Antibody Fv design against a Stenotrophomonas histidine kinase

An arginine on an exposed strand of the target sits where the antibody's two chains meet, offering a positive charge to pair with and a flat guanidinium face to lie against. The target is a histidine kinase, possibly a single domain, from the Stenotrophomonas maltophilia group. All complexes here are computer models, and every outcome is predicted from them rather than measured.

Target sequence: MNKLLDDLLAYSRSKLGDGMAIHPVDCDLAQSLGEEVELLRAALHHVPIKYEAEGDARGCFDASSLREAVHNLTTNAAKYGEHGTDVRISLEGLVDQIMITVSNTGAELSDEAFNSLFDPLRRGSHNASQGEHASLGLGLFLVREICHAHRGKVHGRWRDGRTSFVITLPKNAD

Starting Fv: VH: EVQLVESGGGLVQPGGSLRLSCAASGFSISNAAMHWVRQAPGKGLEWVASISRDGENTYYADSVKGRFTISADTSKNTAYLQMNSLRAEDTAVYYCARESPTPNIPYWGQGTLVTVSS VL: DIQMTQSPSSLSASVGDRVTITCRASQSIGDYLAWYQQKPGKAPKLLIYSADDLASGVPSRFSGSRSGTDFTLTISSLQPEDFATYYCQQDYGNPFTFGQGTKVEIK

Predicted structure:
């Protein structure tokens, strides 16, 4: 309930042109996301969650907001993923960017269906429940806003039975 | 630093067999999808085979299906391409490539040449 | 299978020129298209992924765009190190398929 209200407030602020406020500091995202994964494993105890970090994930980020983004993607993956399959979280530190991928096993989605998941007024039609998809849509909208605040982006794809959401952020954008 | 080093190429007669190796460092191959892509002399790139990051799924181009087998040995951190019943049209440089979690292939080895001729 | 038709097959250009290479998919592939650069004797190097996203470490003079099933790689001001062969690749369907390549040569 409080999460849905907070998400609705964030949505309203974005429509009024305020954008999301973030507070970037120098941090190591590999450690920050590792801590979030441990919390997610405790909360989602019957869903296997696999976490891998590669490269140098240090940079100027709002770790709290990125943990929230990963939280929202992971709970989505656990909720809509095939029962008994794992959720995978990958972090890649590259020379000038960070990539974070959250993936699960699931049914194929079109590009149109993926794009509609980020708009709370639109929904993927295949597994929609009005109440729960409204809450999920607000969570994914928040992920997009967090990415945009870091001058990054998020997109989804489906391949070989897996749905992936990919966050891309500049590491030291000037 | 991610690195891929192919080996095992060489000259082989038609109908023969060859096993290519791709030694990986800087990551565990159990956590990345791996691909073989080939390039005949003076020609373009052709995808050959893939193995999924969990190791449970393999995929092959129609031109090699039934003749080539992709595999991985996590204890040696090495991917393999077993090539049987080789034909002259299999002559190419064979690249090992690692897919990133995004839908792209940023990591390539330097390639190993396979020549199939009498 | 999804065919990728790349044009031109070659072009000649001078340093400083704007260069445009086009790739057409035989069906809708969304944004699942990558561009690679290959120099003789070297492995391909990823330039662009997801149709218009610049790969890590790639100069900003490279850009990609999409209009329907038509995809474009643009080099805004050609540099000496950009003389190479360029390939598009779709990763929407299995199998992955590549365009036939475009060789960019010095005029």
């Amino acid at each position: 309930m409080n999460k849905l209200l907070d998400d609705l407030l964030a949505y309203s602020r974005s429509k009024l042109g305020d954008g999301m406020a973030i507070h970037p500091v120098d941090c190591d995202l590999a450690q920050s996301l590792g801590e979030e994964v441990e919390l997610l494993r405790a909360a989602l105890h019957h869903v296997p969650i696999k976490y891998e970090a590669e490269g140098d994930a240090r940079g100027c980020f709002d770790a709290s907001s990125l943990r929230e983004a990963v939280h929202n993607l992971t709970t989505n993956a656990a909720k809509y993923g095939e029962h008994g399959t794992d959720v995978r979280i990958s972090l890649e530190g590259l020379v000038d960017q960070i990539m974070i991928t959250v993936s699960n096993t699931g049914a194929e989605l079109s590009d149109e269906a993926f794009n509609s998941l980020f708009d709370p007024l639109r929904r993927g039609s295949h597994n929609a429940s009005q109440g729960e998809h409204a809450s999920l849509g607000l969570g994914l909208f928040l992920v997009r806003e967090i990415c945009h605040a870091h001058r990054g982006k998020v997109h989804g794809r489906w391949r070989d039975g897996r749905t992936s959401f990919v966050i891309t952020l500049p590491k030291n954008a000037d | 630093e991610v690195q891929l080093v192919e080996s095992g190429g060489g000259l082989v007669q038609p109908g023969g067999s060859l096993r290519l190796s791709c030694a990986a460092s800087g990551f565990s191959i159990s956590n990345a999808a791996m691909h073989w892509v080939r390039q005949a002399p003076g020609k373009g790139l052709e995808w050959v085979a893939s193995i999924s990051r969990d190791g449970e799924n393999t995929y092959y181009a129609d031109s090699v299906k039934g003749r080539f087998t992709i595999s991985a040995d996590t204890s040696k951190n090495t991917a393999y391409l077993q090539m049987n019943s080789l034909r002259a049209e299999d002559t190419a440089v064979y690249y090992c490539a690692r897919e990133s979690p995004t839908p792209n292939i940023p990591y390539w080895g330097q390639g190993t040449l396979v020549t199939v001729s009498s | 299978d999804i065919q990728m038709t790349q044009s031109p097959s070659s072009l000649s250009a001078s340093v400083g020129d704007r260069v445009t290479i086009t790739c057409r998919a035989s069906q809708s592939i969304g944004d699942y298209l990558a561009w690679y650069q290959q120099k003789p004797g070297k492995a391909p190097k990823l330039l662009i992924y997801s149709a218009d996203d610049l790969a890590s470490g790639v100069p900003s003079r490279f850009s990609g765009s999409r209009s329907g099933t038509d995809f474009t790689l643009t080099i805004s001001s050609l540099q000496p190190e950009d003389f190479a062969t360029y390939y598009c690749q779709q990763d929407y369907g299995n199998p992955f398929t590549f365009g036939q390549g475009t060789k960019v040569e010095i005029k």

Numbering runs sequentially along each chain. That arginine is target Arg157, with Arg159 nearby and Glu54 and Glu92 on other strands. Each variant is compared with the parent sequence, the best design up to that point.

If you change heavy-chain aspartate 54 to methionine and light-chain phenylalanine 96 to leucine, predicted binding goes down. Asp54, in CDR-H2, only grazes target Arg88, while Phe96, in CDR-L3, rests against target Arg159. The variant has no reliable placement, and either the lost charge or the lost ring could be responsible.

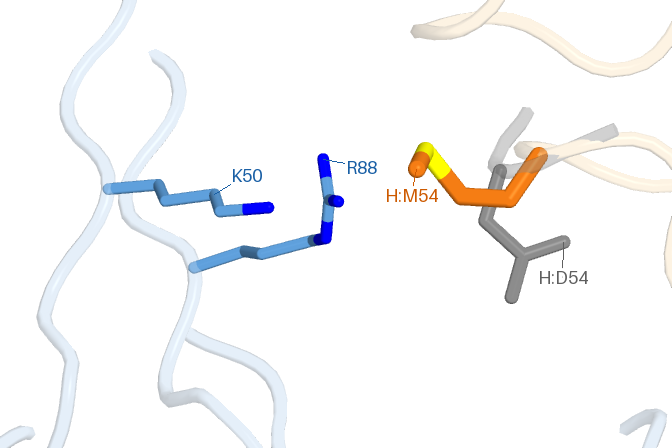
Heavy-chain aspartate 54 to methionine near target Lys50 and Arg88, with the old side chain gray, the new one orange and target residues blue. Here and below, any dashes link polar atoms that lie close in one sampled model; the text goes by what most predictions agree on, which may be fewer bonds.

Following heavy-chain threonine 102 to leucine and light-chain serine 56 to asparagine, the Fv is predicted to bind more weakly. Thr102, in CDR-H3, lies against target Met99. Ser56, in CDR-L2, touches target Leu94 and hydrogen-bonds to Asp96 and the backbone of Val95 and Asp96. Asparagine may fit that loop poorly, but the modelled complex is too uncertain to separate the edits.

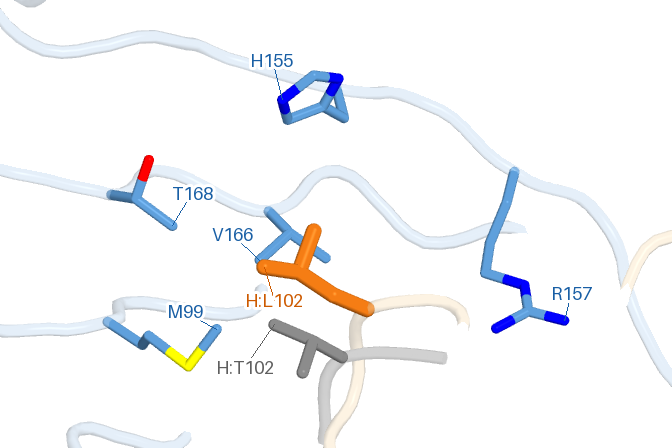
Heavy-chain threonine 102 to leucine, with target Met99, His155, Arg157 and Val166.

The light-chain tyrosine 32 to leucine variant is dropped, with far weaker predicted binding. The CDR-L1 tyrosine lies against target Arg157, and with leucine the Fv finds no dependable orientation. A branched aliphatic side chain probably cannot replace a flat ring and its hydroxyl here.

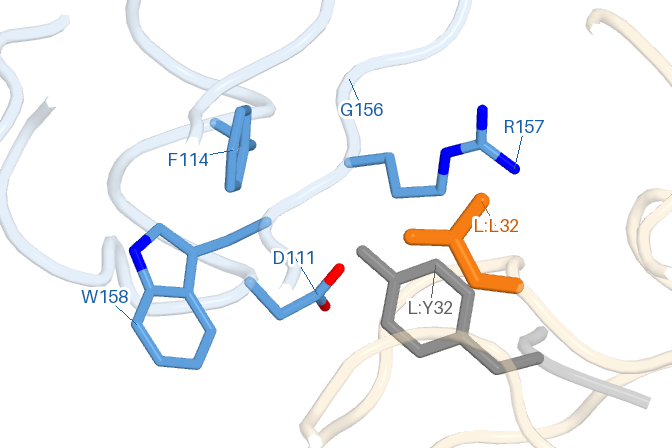
Light-chain tyrosine 32 to leucine, with target Asp111, Arg157 and Trp158.

If you change heavy-chain arginine 98 to leucine, predicted binding falls sharply. Arg98, at the base of CDR-H3, forms salt bridges with target Glu54 and Glu92. Leucine has no charge to offer them, which likely explains why the variant cannot be placed with confidence.

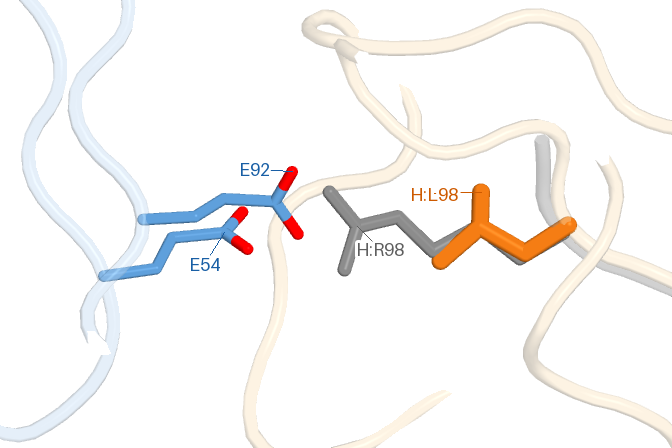
Heavy-chain arginine 98 to leucine, laid onto the parent's pose beside target Glu54 and Glu92.

Following light-chain glycine 30 to serine, the Fv is predicted to bind more strongly. The CDR-L1 glycine merely brushes Asp111 on a target helix, whereas serine hydrogen-bonds to it. That bond plausibly outweighs losses elsewhere: heavy-chain Arg98 and Tyr107 let go of target Glu92, and light-chain Asn94 of target Asp160. This variant becomes the parent sequence.

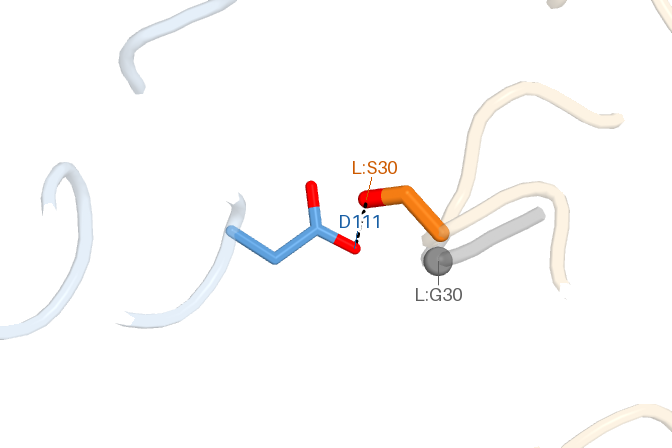
Light-chain glycine 30 to serine, with target Asp111.

The heavy-chain glutamate 99 to arginine variant is rejected, as it is predicted to bind far worse. In the parent sequence this CDR-H3 glutamate forms a salt bridge with target Arg159. Reversing the charge presumably turns attraction into repulsion, and no convincing arrangement of the complex emerges.

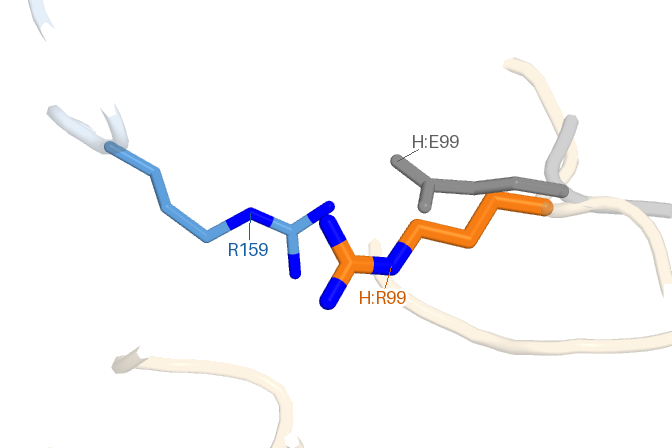
Heavy-chain glutamate 99 to arginine, laid onto the parent's pose beside target Arg159.

If you change light-chain tyrosine 32 to phenylalanine, modelled binding weakens. The ring still lies against target Arg157, but the hydrogen bond that tyrosine makes to the target's Trp158 backbone in this parent disappears. Taken with the larger penalty for leucine, this suggests that both ring and hydroxyl contribute.

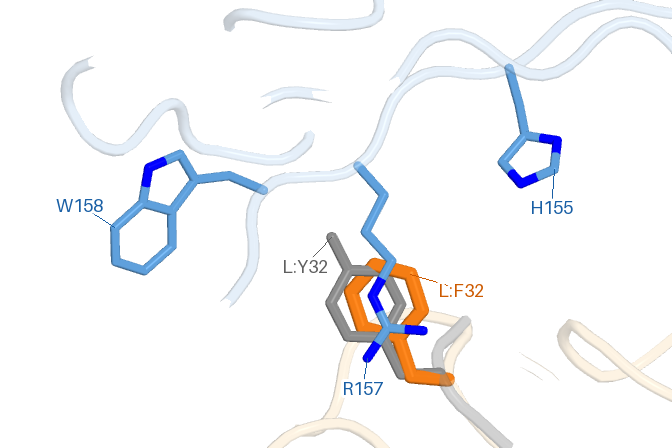
Light-chain tyrosine 32 to phenylalanine, with target His155, Arg157 and Trp158.

Following light-chain serine 56 to phenylalanine and light-chain tyrosine 92 to asparagine, predicted binding is much weaker. Phe56 only leans on target Asp96, giving up serine's hydrogen bonds to that loop. In CDR-L3, Tyr92 skims target Glu108 and Asn92 holds no lasting contact. The Fv shifts, and heavy-chain Arg98 trades target Glu54 for Glu92. The lost hydrogen bonds are the likelier cause, though neither edit is tested alone.

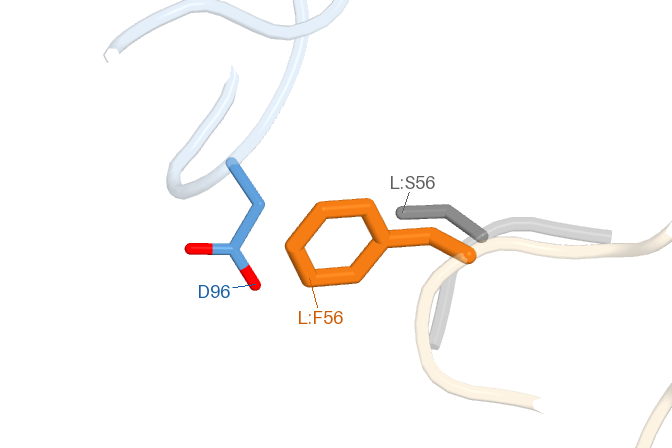
Light-chain serine 56 to phenylalanine beside target Asp96, with the old binder laid onto the new pose.

The heavy-chain proline 103 to glutamine variant is set aside, with weaker predicted binding. This CDR-H3 proline rests on target Arg157 and hydrogen-bonds to it through its backbone. Glutamine lies against target Arg159 instead, while heavy-chain Thr102 takes over the backbone bond. Leaving Arg157 less covered may be the cost.

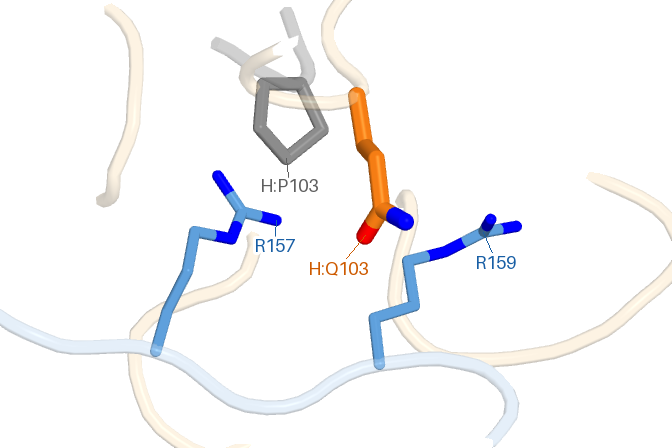
Heavy-chain proline 103 to glutamine, with target Arg157 and Arg159.

If you change heavy-chain proline 103 to phenylalanine, predicted binding rises sharply. The backbone bond goes, but the ring contacts both target Arg157 and Arg159. Aromatic faces suit guanidinium groups, so cation–π contact is a reasonable explanation. Elsewhere, heavy-chain Ser30 and Arg53 gain hydrogen bonds to target Arg88 and Ser103, respectively, although Arg53 also nears the like-charged target Arg162 and light-chain Tyr32 loses its bond to target Trp158. Phe103 joins the parent sequence.

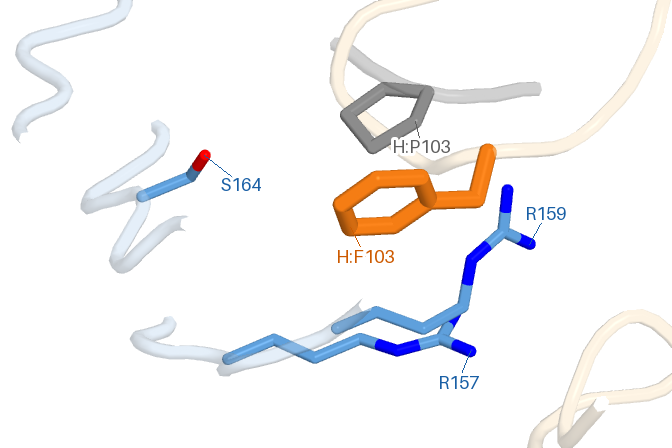
Heavy-chain proline 103 to phenylalanine, with target Arg157, Arg159 and Ser164.

Following heavy-chain serine 100 to asparagine, the Fv is expected to bind more weakly. This CDR-H3 serine has no persistent target contact, and asparagine only brushes target Glu92 and Met99. Heavy-chain Arg98 regains target Glu92, but heavy-chain Ser30 and Asp54 lose their links to target Arg88 and Arg162. The local contacts do not explain the decline.

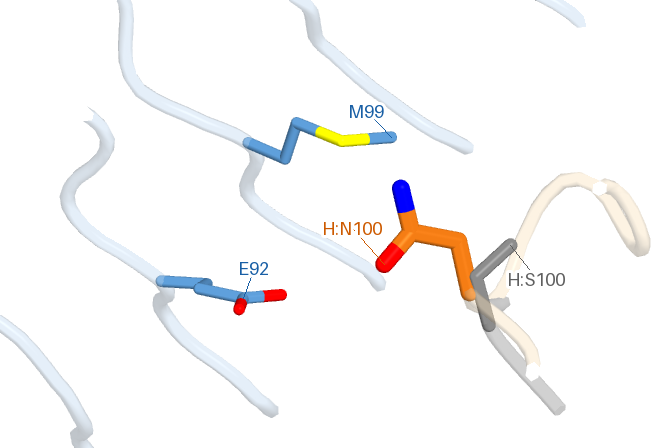
Heavy-chain serine 100 to asparagine, with target Glu92 and Met99.

The variant with heavy-chain asparagine 31 to arginine and heavy-chain proline 101 to phenylalanine is dropped, with weaker predicted binding. Asn31, in CDR-H1, hydrogen-bonds to target Glu52 and Arg88, whereas arginine just lies against Glu52 without a salt bridge. Pro101 rests on target Thr101, while phenylalanine moves onto Glu54, Ser90 and Glu92. The lost hydrogen bonds or a ring among carboxylates could each account for the result.

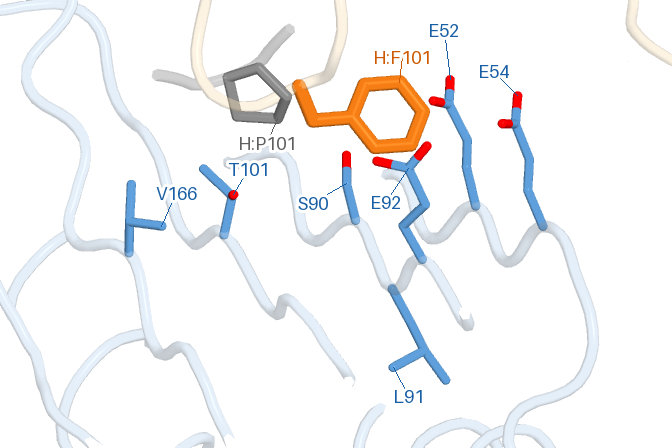
Heavy-chain proline 101 to phenylalanine, with target Glu54, Ser90, Glu92 and Thr101.

If you change heavy-chain serine 28 to aspartate, predicted binding stays about the same. The CDR-H1 serine makes no regular contact, and aspartate scarcely reaches target Glu52. The position seems too peripheral for the charge to matter, and the parent sequence keeps serine.

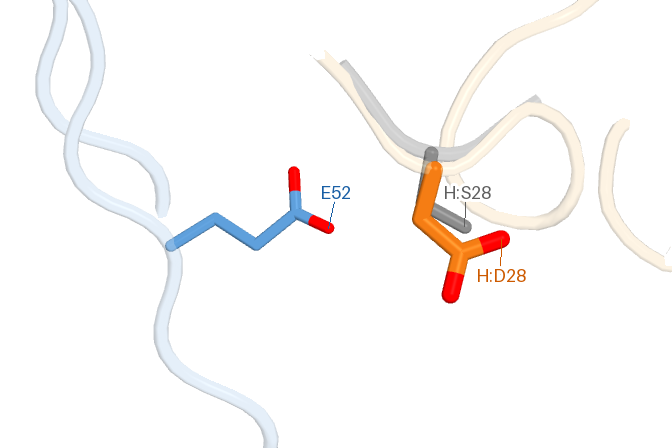
Heavy-chain serine 28 to aspartate, with target Glu52.

Following heavy-chain threonine 102 to leucine and light-chain phenylalanine 96 to tyrosine, the Fv is predicted to bind more strongly. Thr102 by now touches only target Val166, while leucine also covers His155 and Arg157. Tyr96 keeps the ring against target Arg159 and adds a hydrogen bond to it. Heavy-chain Asn57 and Tyr59 engage target Asp160, and heavy-chain Arg98 recovers target Glu92, though some contacts around target Glu52, Arg88 and Ser103 lapse. Both edits enter the parent sequence, and neither can take sole credit. The earlier setback with Leu102 may therefore reflect light-chain Asn56 or the different parent.

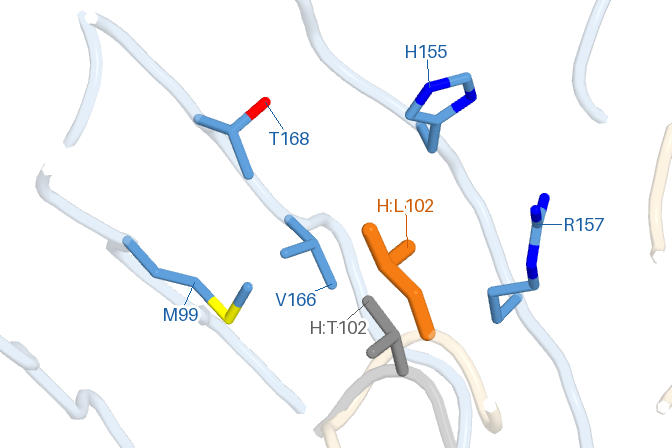
Heavy-chain threonine 102 to leucine, with target Met99, His155, Arg157 and Val166.

The heavy-chain phenylalanine 103 to threonine variant is rejected, with far weaker predicted binding. Threonine leaves both target arginines and touches target Met99, while heavy-chain Pro101 loses its hold on target Met99 and Thr101. This supports the inference that position 103 benefits from a ring broad enough to span Arg157 and Arg159.

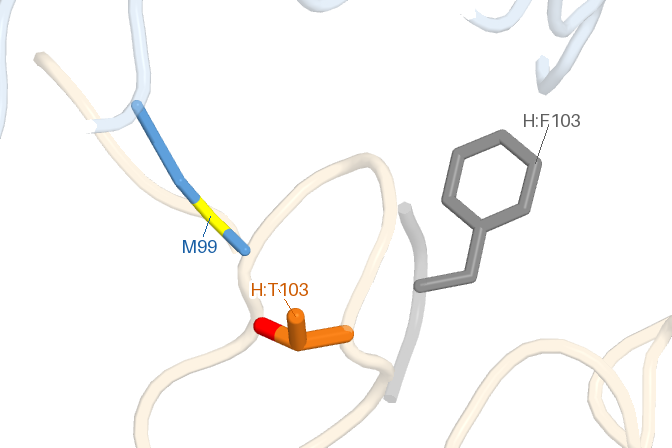
Heavy-chain phenylalanine 103 to threonine beside target Met99, with the old binder laid onto the new pose.

The best design overall carries light-chain Ser30 and Tyr96 with heavy-chain Leu102 and Phe103. Its interface is modelled with confidence, and its predicted binding is far better than that of the starting Fv.

Final Fv: VH: EVQLVESGGGLVQPGGSLRLSCAASGFSISNAAMHWVRQAPGKGLEWVASISRDGENTYYADSVKGRFTISADTSKNTAYLQMNSLRAEDTAVYYCARESPLFNIPYWGQGTLVTVSS VL: DIQMTQSPSSLSASVGDRVTITCRASQSISDYLAWYQQKPGKAPKLLIYSADDLASGVPSRFSGSRSGTDFTLTISSLQPEDFATYYCQQDYGNPYTFGQGTKVEIK

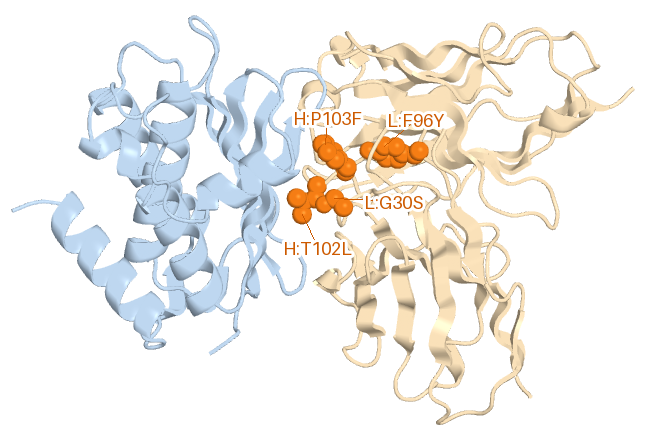
The final complex, with the target pale blue, the binder pale orange and side chains that differ from the start as orange spheres.

Against this target, the predictions favor aromatic rings around Arg157 and Arg159, above all phenylalanine at heavy-chain 103 and tyrosine at light-chain 32. They favor arginine at heavy-chain 98 facing target Glu54 and Glu92, glutamate over arginine at heavy-chain 99, and serine at light-chain 30 to bond with target Asp111. Heavy-chain Leu102 over target His155 and Val166 and light-chain Tyr96 against target Arg159 are supported as a pair. Light-chain Ser56 and heavy-chain Asn31 and Pro101 look worth keeping, though that evidence also comes from paired edits. Light-chain Asp52 and Asp53 pair with target Lys153 but are untested. The models argue against a positive charge facing Arg159, removing the charge facing the glutamates, enlarging heavy-chain Ser100 to asparagine, and replacing the rings at light-chain 32 or heavy-chain 103 with aliphatic or small polar side chains.